Mutations in an antibody Fv against a DUF2277 domain-containing protein

The target was a DUF2277 domain-containing protein: MCRNIKPLFNFDPPATDEEINLASFQFVRKVSGFTKPSKINEEAFNKAILEVSKNVREMFNNMSTNSKPKNRDIEKEKAKKRFVKSRGV

The starting Fv, numbered sequentially along each chain, was: VH: QVQLVESGGGLVQPGGSLRLSCAASGFTFKNYAMSWVRQAPGKGLEWVSAIRGRSGSTYYADSVKGRFTISRDNSKNTLYLQMNSLRAEDTAVYYCARGLDDFTFLLGFEVWGQGTLVTVSS VL: QSALTQPASVSGSPGQSITISCTGTSSEIDIVSFWSWYQQHPGKAPKLMIYGASTRASGVSNRFSGSKSGNTASLTISGLQAGDEADYYCSSDGFIKSTTVFGTGTKVEIK

This is the structural model for those sequences.
Amino acid sequence: MCRNIKPLFNFDPPATDEEINLASFQFVRKVSGFTKPSKINEEAFNKAILEVSKNVREMFNNMSTNSKPKNRDIEKEKAKKRFVKSRGV
Amino acid sequence: QVQLVESGGGLVQPGGSLRLSCAASGFTFKNYAMSWVRQAPGKGLEWVSAIRGRSGSTYYADSVKGRFTISRDNSKNTLYLQMNSLRAEDTAVYYCARGLDDFTFLLGFEVWGQGTLVTVSS
Amino acid sequence: QSALTQPASVSGSPGQSITISCTGTSSEIDIVSFWSWYQQHPGKAPKLMIYGASTRASGVSNRFSGSKSGNTASLTISGLQAGDEADYYCSSDGFIKSTTVFGTGTKVEIK
Repeated sequence: MCRNIKPLFNFDPPATDEEINLASFQFVRKVSGFTKPSKINEEAFNKAILEVSKNVREMFNNMSTNSKPKNRDIEKEKAKKRFVKSRGV
Repeated sequence: QVQLVESGGGLVQPGGSLRLSCAASGFTFKNYAMSWVRQAPGKGLEWVSAIRGRSGSTYYADSVKGRFTISRDNSKNTLYLQMNSLRAEDTAVYYCARGLDDFTFLLGFEVWGQGTLVTVSS
Repeated sequence: QSALTQPASVSGSPGQSITISCTGTSSEIDIVSFWSWYQQHPGKAPKLMIYGASTRASGVSNRFSGSKSGNTASLTISGLQAGDEADYYCSSDGFIKSTTVFGTGTKVEIK
């Protein structure tokens, strides 16, 4: 399970290039079942990462919301609380 | 039609400052990532800095980090490079280069200017 | 500072094919990396020939082809012509770290 793909939309400051690119990398690894492509598959694998990143950036550019931008520290604390509760006491 | 024209090069002493400009025409400037690439006389190409078109996110080679500042003015179709604390090894022809688009960023420099010479010498 | 390794020169006769290699170390190449090739005639700006390891730039002859295996990219020029005499630079275009590293350059000579 990839637990490291986190929400990136509507944060202050906005998602960085590295955040989007790493999320896209993790998505392609998860869906393909490869943590690292073989040499013959590398070009297709890397192109997929590029195209997913492009689509994510375009999606964010065309989305809007009235919600207040999220704070990374606050969202991190909320996730910790959800994790503790979901494990059951 | 698509054109990049650098200016602002010249002779400067070590420790000095210089600001380069790159005037863009023939395309929608804000839709493209822009870079500075330099070439010392008789030497190879070295990537210096890049900036995204929309977000304005900036990136620098380690050799210039903290001394150079890239910026752009999308309303004037102009890219800039502020160079401070110049050293002899900064002597080069500086090229303005346009990416394939804003999203691919550094994955190919499709359009180049003719360059402007910066000489750092005492 | 770091540069990808290319041969200093490669020569061929008119009509022949030549191949230019470009090799980086794992520290020079991003975990997700793409590759480009540039042609530069004396006194001129570089011209993009290949990007994404194997995609020809617009207007570039199909005599130019690019490929990659591991940390080595290759540019092949078939049907060598006088106009191909130039310096050629590869680059490793890092996607995660958003950096580009150029090769040392190769002078192509027609003999």

All structures and binding changes described here were predicted by computation, and none was measured.

The first candidate carried VL p.Val32Met, at a CDR-L1 valine that lay against target Phe25, Asn46 and Ile49. Compared with the starting baseline, it produced much looser predicted binding. The complex could not be modelled reliably, so one can only suspect that the longer methionine did not fit the space valine had filled.

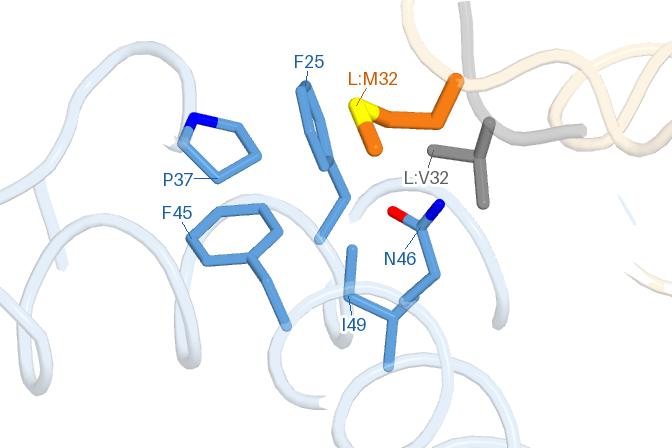
VL p.Val32Met, with the old side chain gray, the new one orange, and target residues including Phe25, Asn46 and Ile49 blue. Dashes in these pictures mark polar contacts in a single prediction; some don't hold up in repeat predictions, and the text doesn't count them.

The next candidate combined VH p.Phe103Leu + VL p.Gly52Leu + VL p.Ser98Leu. The CDR-H3 phenylalanine had rested on target Lys54 and Arg57, the CDR-L2 glycine had grazed Glu43, and the CDR-L3 serine had lacked a consistent partner. When these mutations were introduced, the modelled complex was tighter, and it became the baseline. VH Leu103 kept the same neighbours, VL Leu52 brushed target Glu43 and Leu50, and VL Leu98 reached target Asp17 and Glu18. VH Thr104 also met target Lys54, while VL Ser33 lost its backbone hydrogen bond to target Asn46. The added packing may have helped, but no single mutation could be credited.

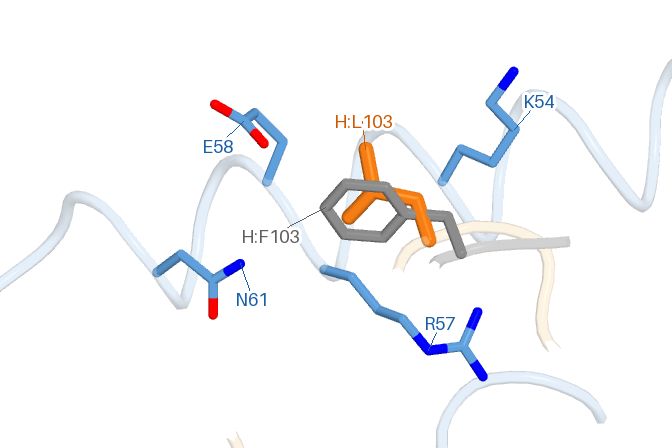
VH p.Phe103Leu beside target Lys54, Arg57, Glu58 and Asn61.

VL p.Leu98Asp then replaced the new leucine lying on target Asp17 and Glu18. After this mutation, predicted affinity was far lower. No dependable binding geometry emerged, and repulsion between the aspartate and those acidic residues was a likely cause.

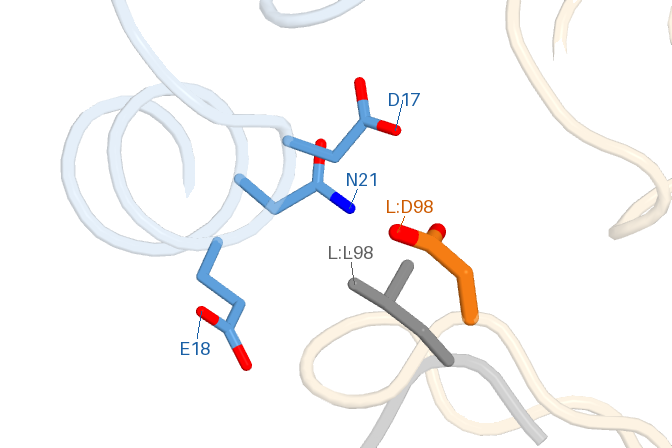
VL p.Leu98Asp, laid onto the earlier pose, near target Asp17, Glu18 and Asn21.

VH p.Leu103Glu put a carboxylate where leucine had contacted target Lys54 and Arg57. Computed binding was sharply down against the baseline. The Fv could not be placed with confidence, despite the complementary charges. Perhaps this site mainly offered the aliphatic stems of the lysine and arginine, which would suit leucine better than an acid.

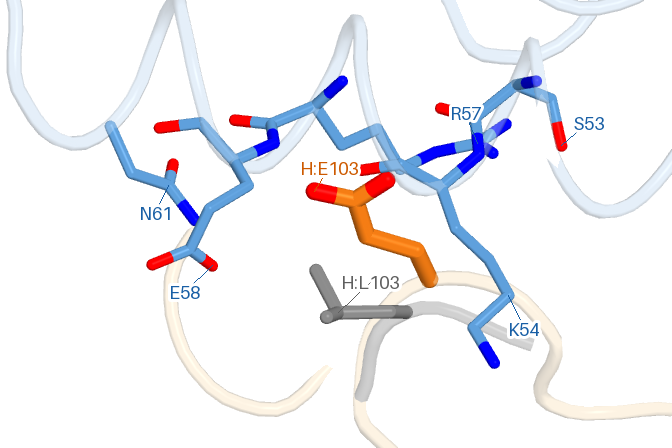
VH p.Leu103Glu, laid onto the earlier pose, near target Lys54, Arg57 and Glu58.

In VH p.Leu103Thr + VL p.Ser33Tyr + VL p.Leu52Arg, the same VH leucine changed along with two VL residues in light contact, the serine with target Asn46 and the leucine with target Glu43 and Leu50. Relative to the baseline, the combination gave much looser predicted binding. VH Thr103 still met target Lys54 and Arg57, but VH Thr104 lost Lys54. VL Tyr33 skimmed target Glu42 and Asn46, and VL Arg52 came close to target Lys47. That pairing of positive charges was a plausible liability, although its effect could not be separated from the others.

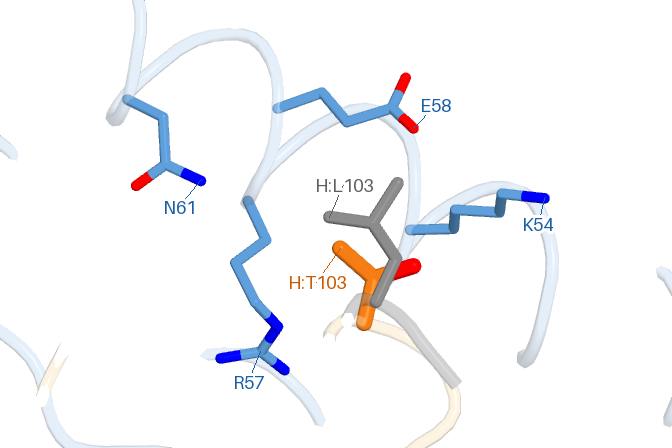
VH p.Leu103Thr beside target Lys54, Arg57, Glu58 and Asn61.

VH p.Leu103Ile exchanged the leucine on target Lys54 and Arg57 for its isomer. With it in place, the modelled complex was weaker. Isoleucine kept those partners and added Glu58. VL Ser33 regained its hydrogen bond and VL Leu52 settled on target Leu50, while VL Val32 lost target Asn46. These contacts did not explain the decline, though branching nearer the backbone may have suited the loop less well.

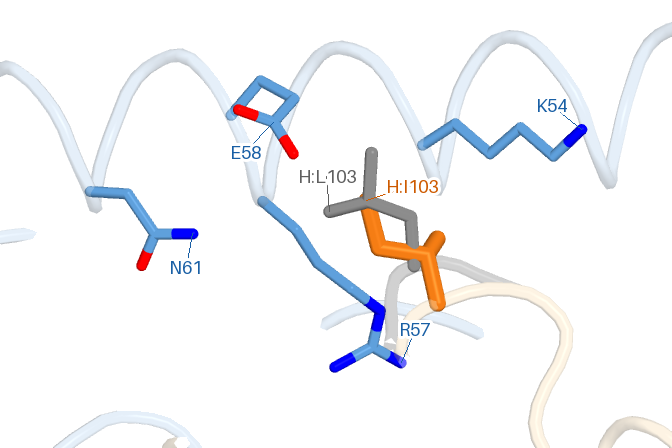
VH p.Leu103Ile beside target Lys54, Arg57, Glu58 and Asn61.

VL p.Phe95Asn altered a CDR-L3 residue that sat among target Asn21, Ile49, Leu50 and Ser53 and made a backbone hydrogen bond to Asn21. Afterwards, expected affinity was much lower. The model found no convincing pose, probably because a small polar amide could not replace a ring covering that hydrophobic patch.

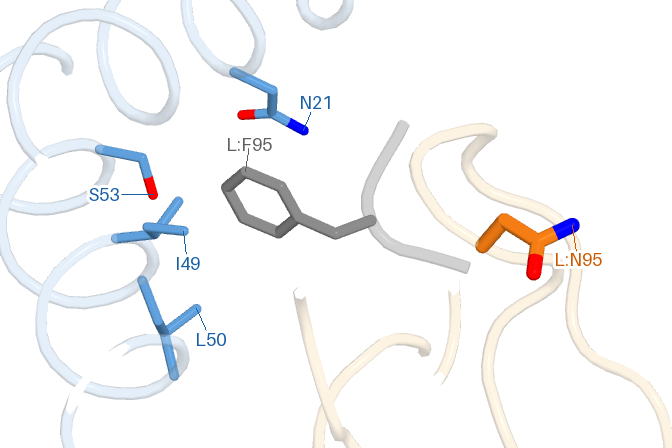
VL p.Phe95Asn, laid onto the earlier pose, with target Asn21, Ile49, Leu50 and Ser53.

VL p.Leu52Thr shortened the side chain that brushed target Glu43 and Leu50. Predicted binding was essentially flat against the baseline, which kept leucine. Threonine made only glancing contact with target Glu43, Lys47 and Leu50, suggesting that neither residue contributed much in this setting.

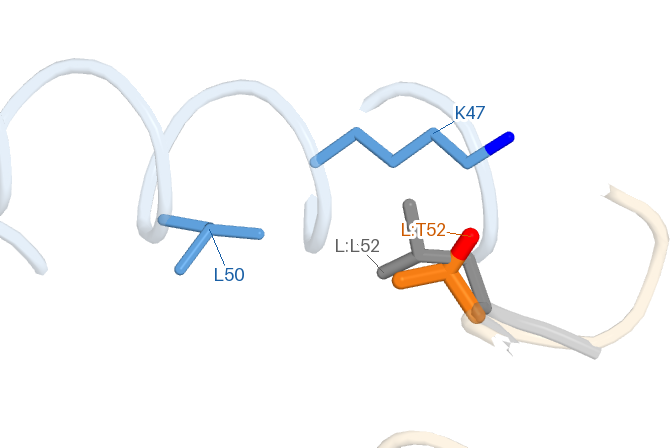
VL p.Leu52Thr near target Lys47 and Leu50.

VH p.Arg52Val removed a CDR-H2 arginine that formed a salt bridge with target Asp17 but also lay against the like-charged target Arg57. Compared with the baseline, it produced far looser computed binding. Valine had no lasting contact, and the Fv adopted a different pose. The arginine's reach and salt bridge apparently outweighed any repulsion.

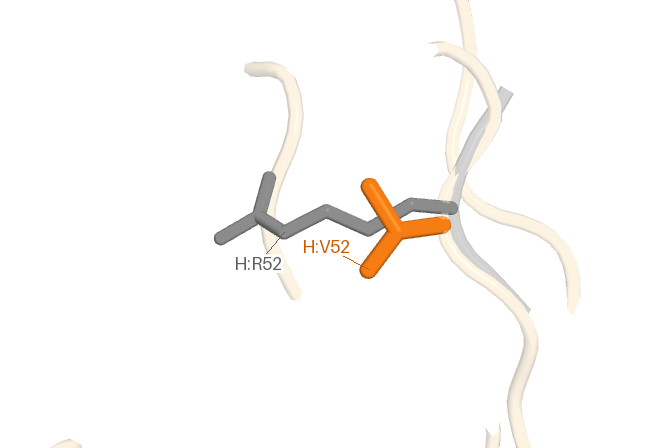
VH p.Arg52Val, with the old binder laid onto the new pose and no target residue close enough to draw.

VL p.Phe34Tyr added a hydroxyl to the CDR-L1 ring resting on target Asn46 and Leu50. When it was introduced, the complex was predicted to be about as tight, and phenylalanine stayed. Tyrosine preserved the packing and hydrogen-bonded to the backbone of target Asn46, but VL Val32 lost contact with that residue. Gain and loss may have cancelled.

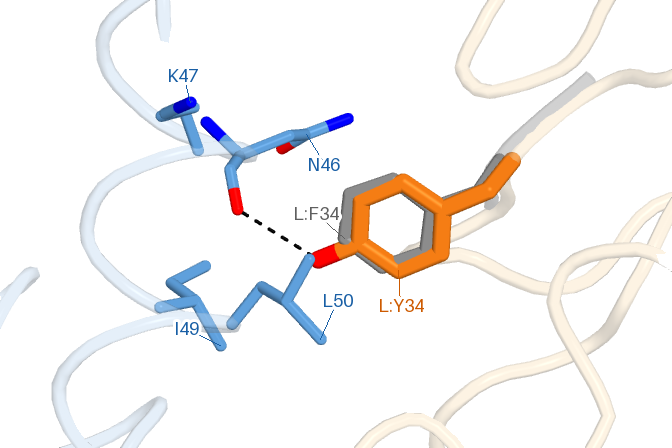
VL p.Phe34Tyr beside target Asn46, Lys47, Ile49 and Leu50.

VL p.Ala53Tyr enlarged a CDR-L2 residue that had no regular contact with the target. After this mutation, predicted affinity was higher, and the candidate became the baseline. Tyrosine lay on target Glu43 and hydrogen-bonded to Asn46. Nearby, VL Phe34 gained target Lys47, VL Leu52 gained target Leu50, and the VL Ser33 hydrogen bond returned, although VH Thr104 lost target Lys54. The ring and hydroxyl probably engaged helical surface that alanine could not reach.

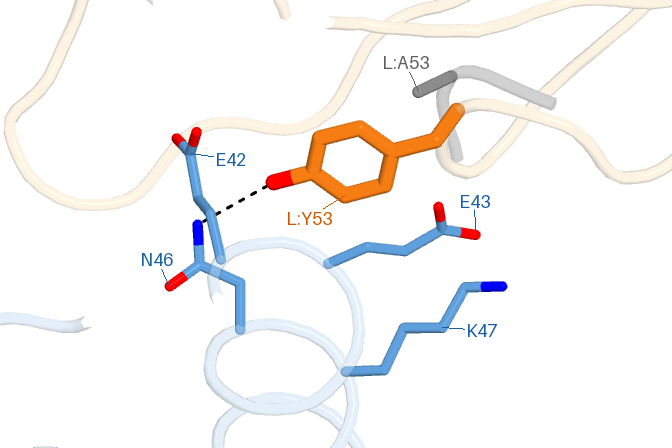
VL p.Ala53Tyr beside target Glu42, Glu43, Asn46 and Lys47.

VL p.Ile96Phe replaced a CDR-L3 isoleucine touching target Asn21 and Leu22. Modelled binding was up against the baseline, and the mutation was carried forward. The ring contacted target Asn21 and Phe25, while VL Ile31 lost Phe25, VL Val32 lost target Ile49, and VL Ser33 lost its hydrogen bond. VH Leu103 gained target Glu58 and a backbone hydrogen bond to Arg57, and VH Thr104 gained target Leu50. The benefit could have come from aromatic packing, from this wider resettling, or both.

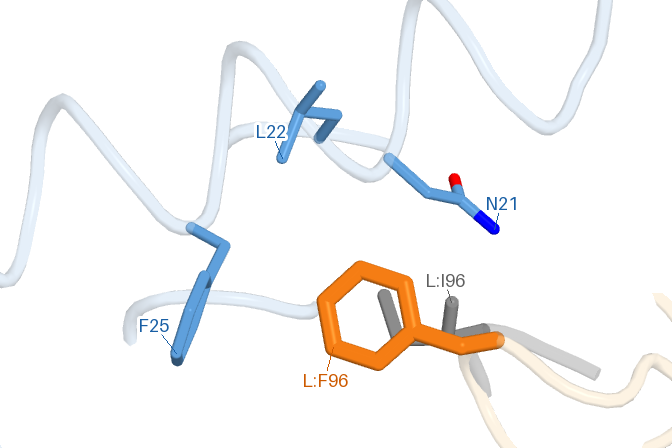
VL p.Ile96Phe beside target Asn21, Leu22 and Phe25.

VH p.Thr104Arg changed a CDR-H3 threonine that, in this comparison, lay on target Leu50 and Lys54. It produced predicted binding roughly equivalent to the baseline and was not retained. Arginine kept those contacts and added a salt bridge to target Glu51, whose value was perhaps offset by the cost of desolvating and ordering a long side chain.

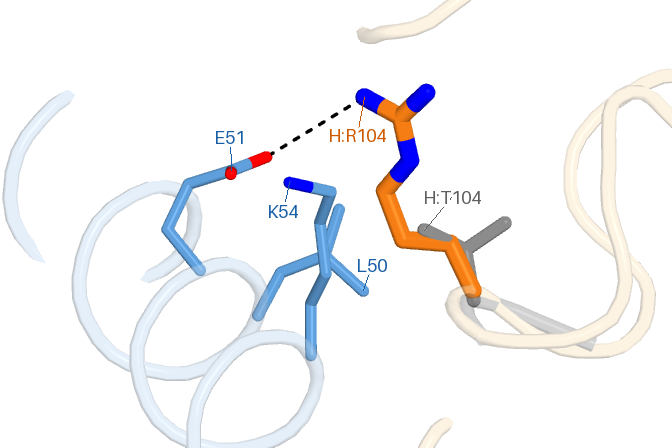
VH p.Thr104Arg beside target Leu50, Glu51 and Lys54.

VL p.Ser33Tyr, now on its own, replaced the serine grazing target Asn46. With it introduced, the modelled complex was scarcely different in strength, so serine remained. Tyrosine leaned on target Glu42 and hydrogen-bonded to it, without evident benefit. This hinted that the earlier combination containing it had suffered from its other mutations, although the baseline had since changed.

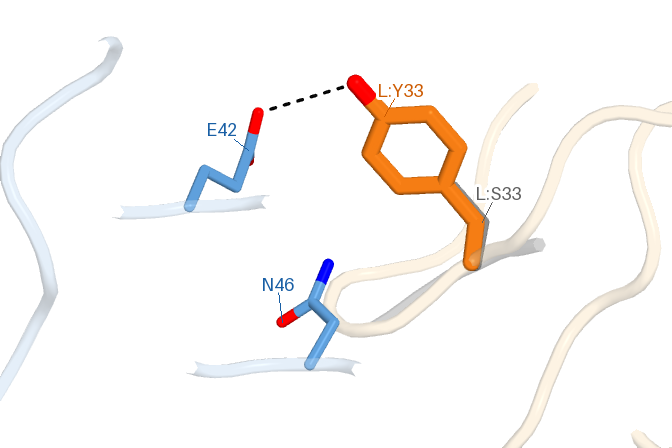
VL p.Ser33Tyr beside target Glu42 and Asn46.

VH p.Leu103Asp replaced the leucine that by then contacted target Lys54, Arg57 and Glu58, with a backbone hydrogen bond to Arg57. After the mutation, computed affinity was lower, and leucine was kept. Aspartate held only Lys54, VH Thr104 lost target Leu50 and Lys54, and VL Leu98 lost target Asp17. As with glutamate, an opposite charge seemed a poor substitute for leucine's nonpolar fit.

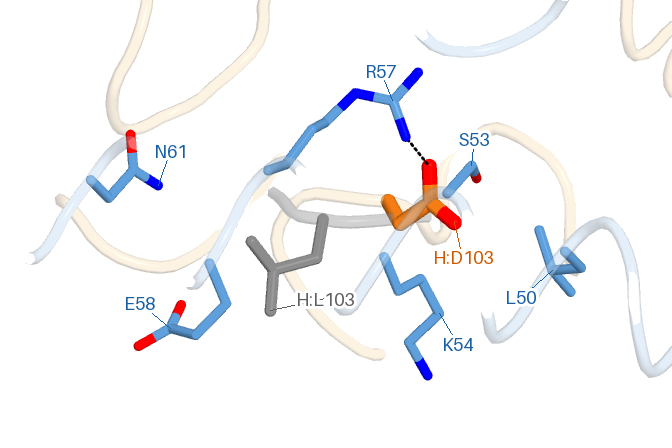
VH p.Leu103Asp near target Leu50, Lys54, Arg57 and Glu58.

The best design overall carried VH p.Phe103Leu + VL p.Gly52Leu + VL p.Ala53Tyr + VL p.Ile96Phe + VL p.Ser98Leu. Its interface was confidently modelled, and its predicted binding was far better than at the start.

Its sequence was: VH: QVQLVESGGGLVQPGGSLRLSCAASGFTFKNYAMSWVRQAPGKGLEWVSAIRGRSGSTYYADSVKGRFTISRDNSKNTLYLQMNSLRAEDTAVYYCARGLDDLTFLLGFEVWGQGTLVTVSS VL: QSALTQPASVSGSPGQSITISCTGTSSEIDIVSFWSWYQQHPGKAPKLMIYLYSTRASGVSNRFSGSKSGNTASLTISGLQAGDEADYYCSSDGFFKLTTVFGTGTKVEIK

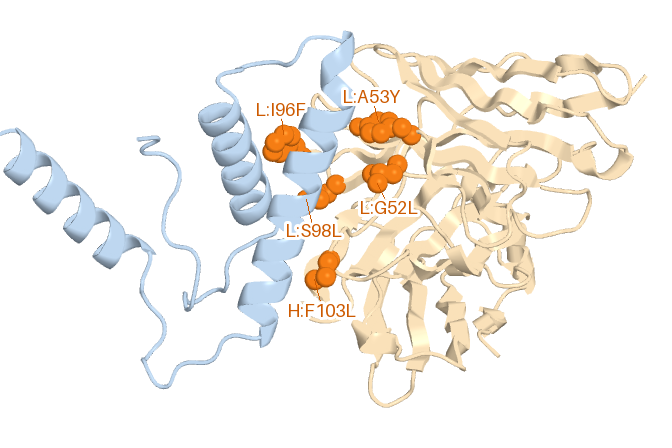
The final complex, with the target pale blue, the binder pale orange, and side chains differing from the start as orange spheres.

The predictions favored aromatic and aliphatic side chains fitted against the target's helices, together with a charged anchor. The positions that appeared to carry the interface were VH Arg52, paired with target Asp17; VL Phe95, covering target Ile49 and Leu50; the compact VL Val32 beside target Phe25; and VH Leu103 along target Lys54 and Arg57. The mutations that individually improved predicted binding were both aromatic, VL Tyr53 at target Glu43 and Asn46, and VL Phe96 at target Asn21 and Phe25. VL Leu98 was accommodated beside target Asp17 and Glu18, and VL position 52 accepted leucine or threonine.

The predictions argued against acids at VH 103 or VL 98, isoleucine at VH 103, methionine at VL 32, and giving up VH Arg52 or VL Phe95. Less certainly, they disfavored a positive charge near target Lys47. Extra hydrogen bonds or salt bridges from VL 33, VL 34 or VH 104 were tolerated but brought no clear predicted gain.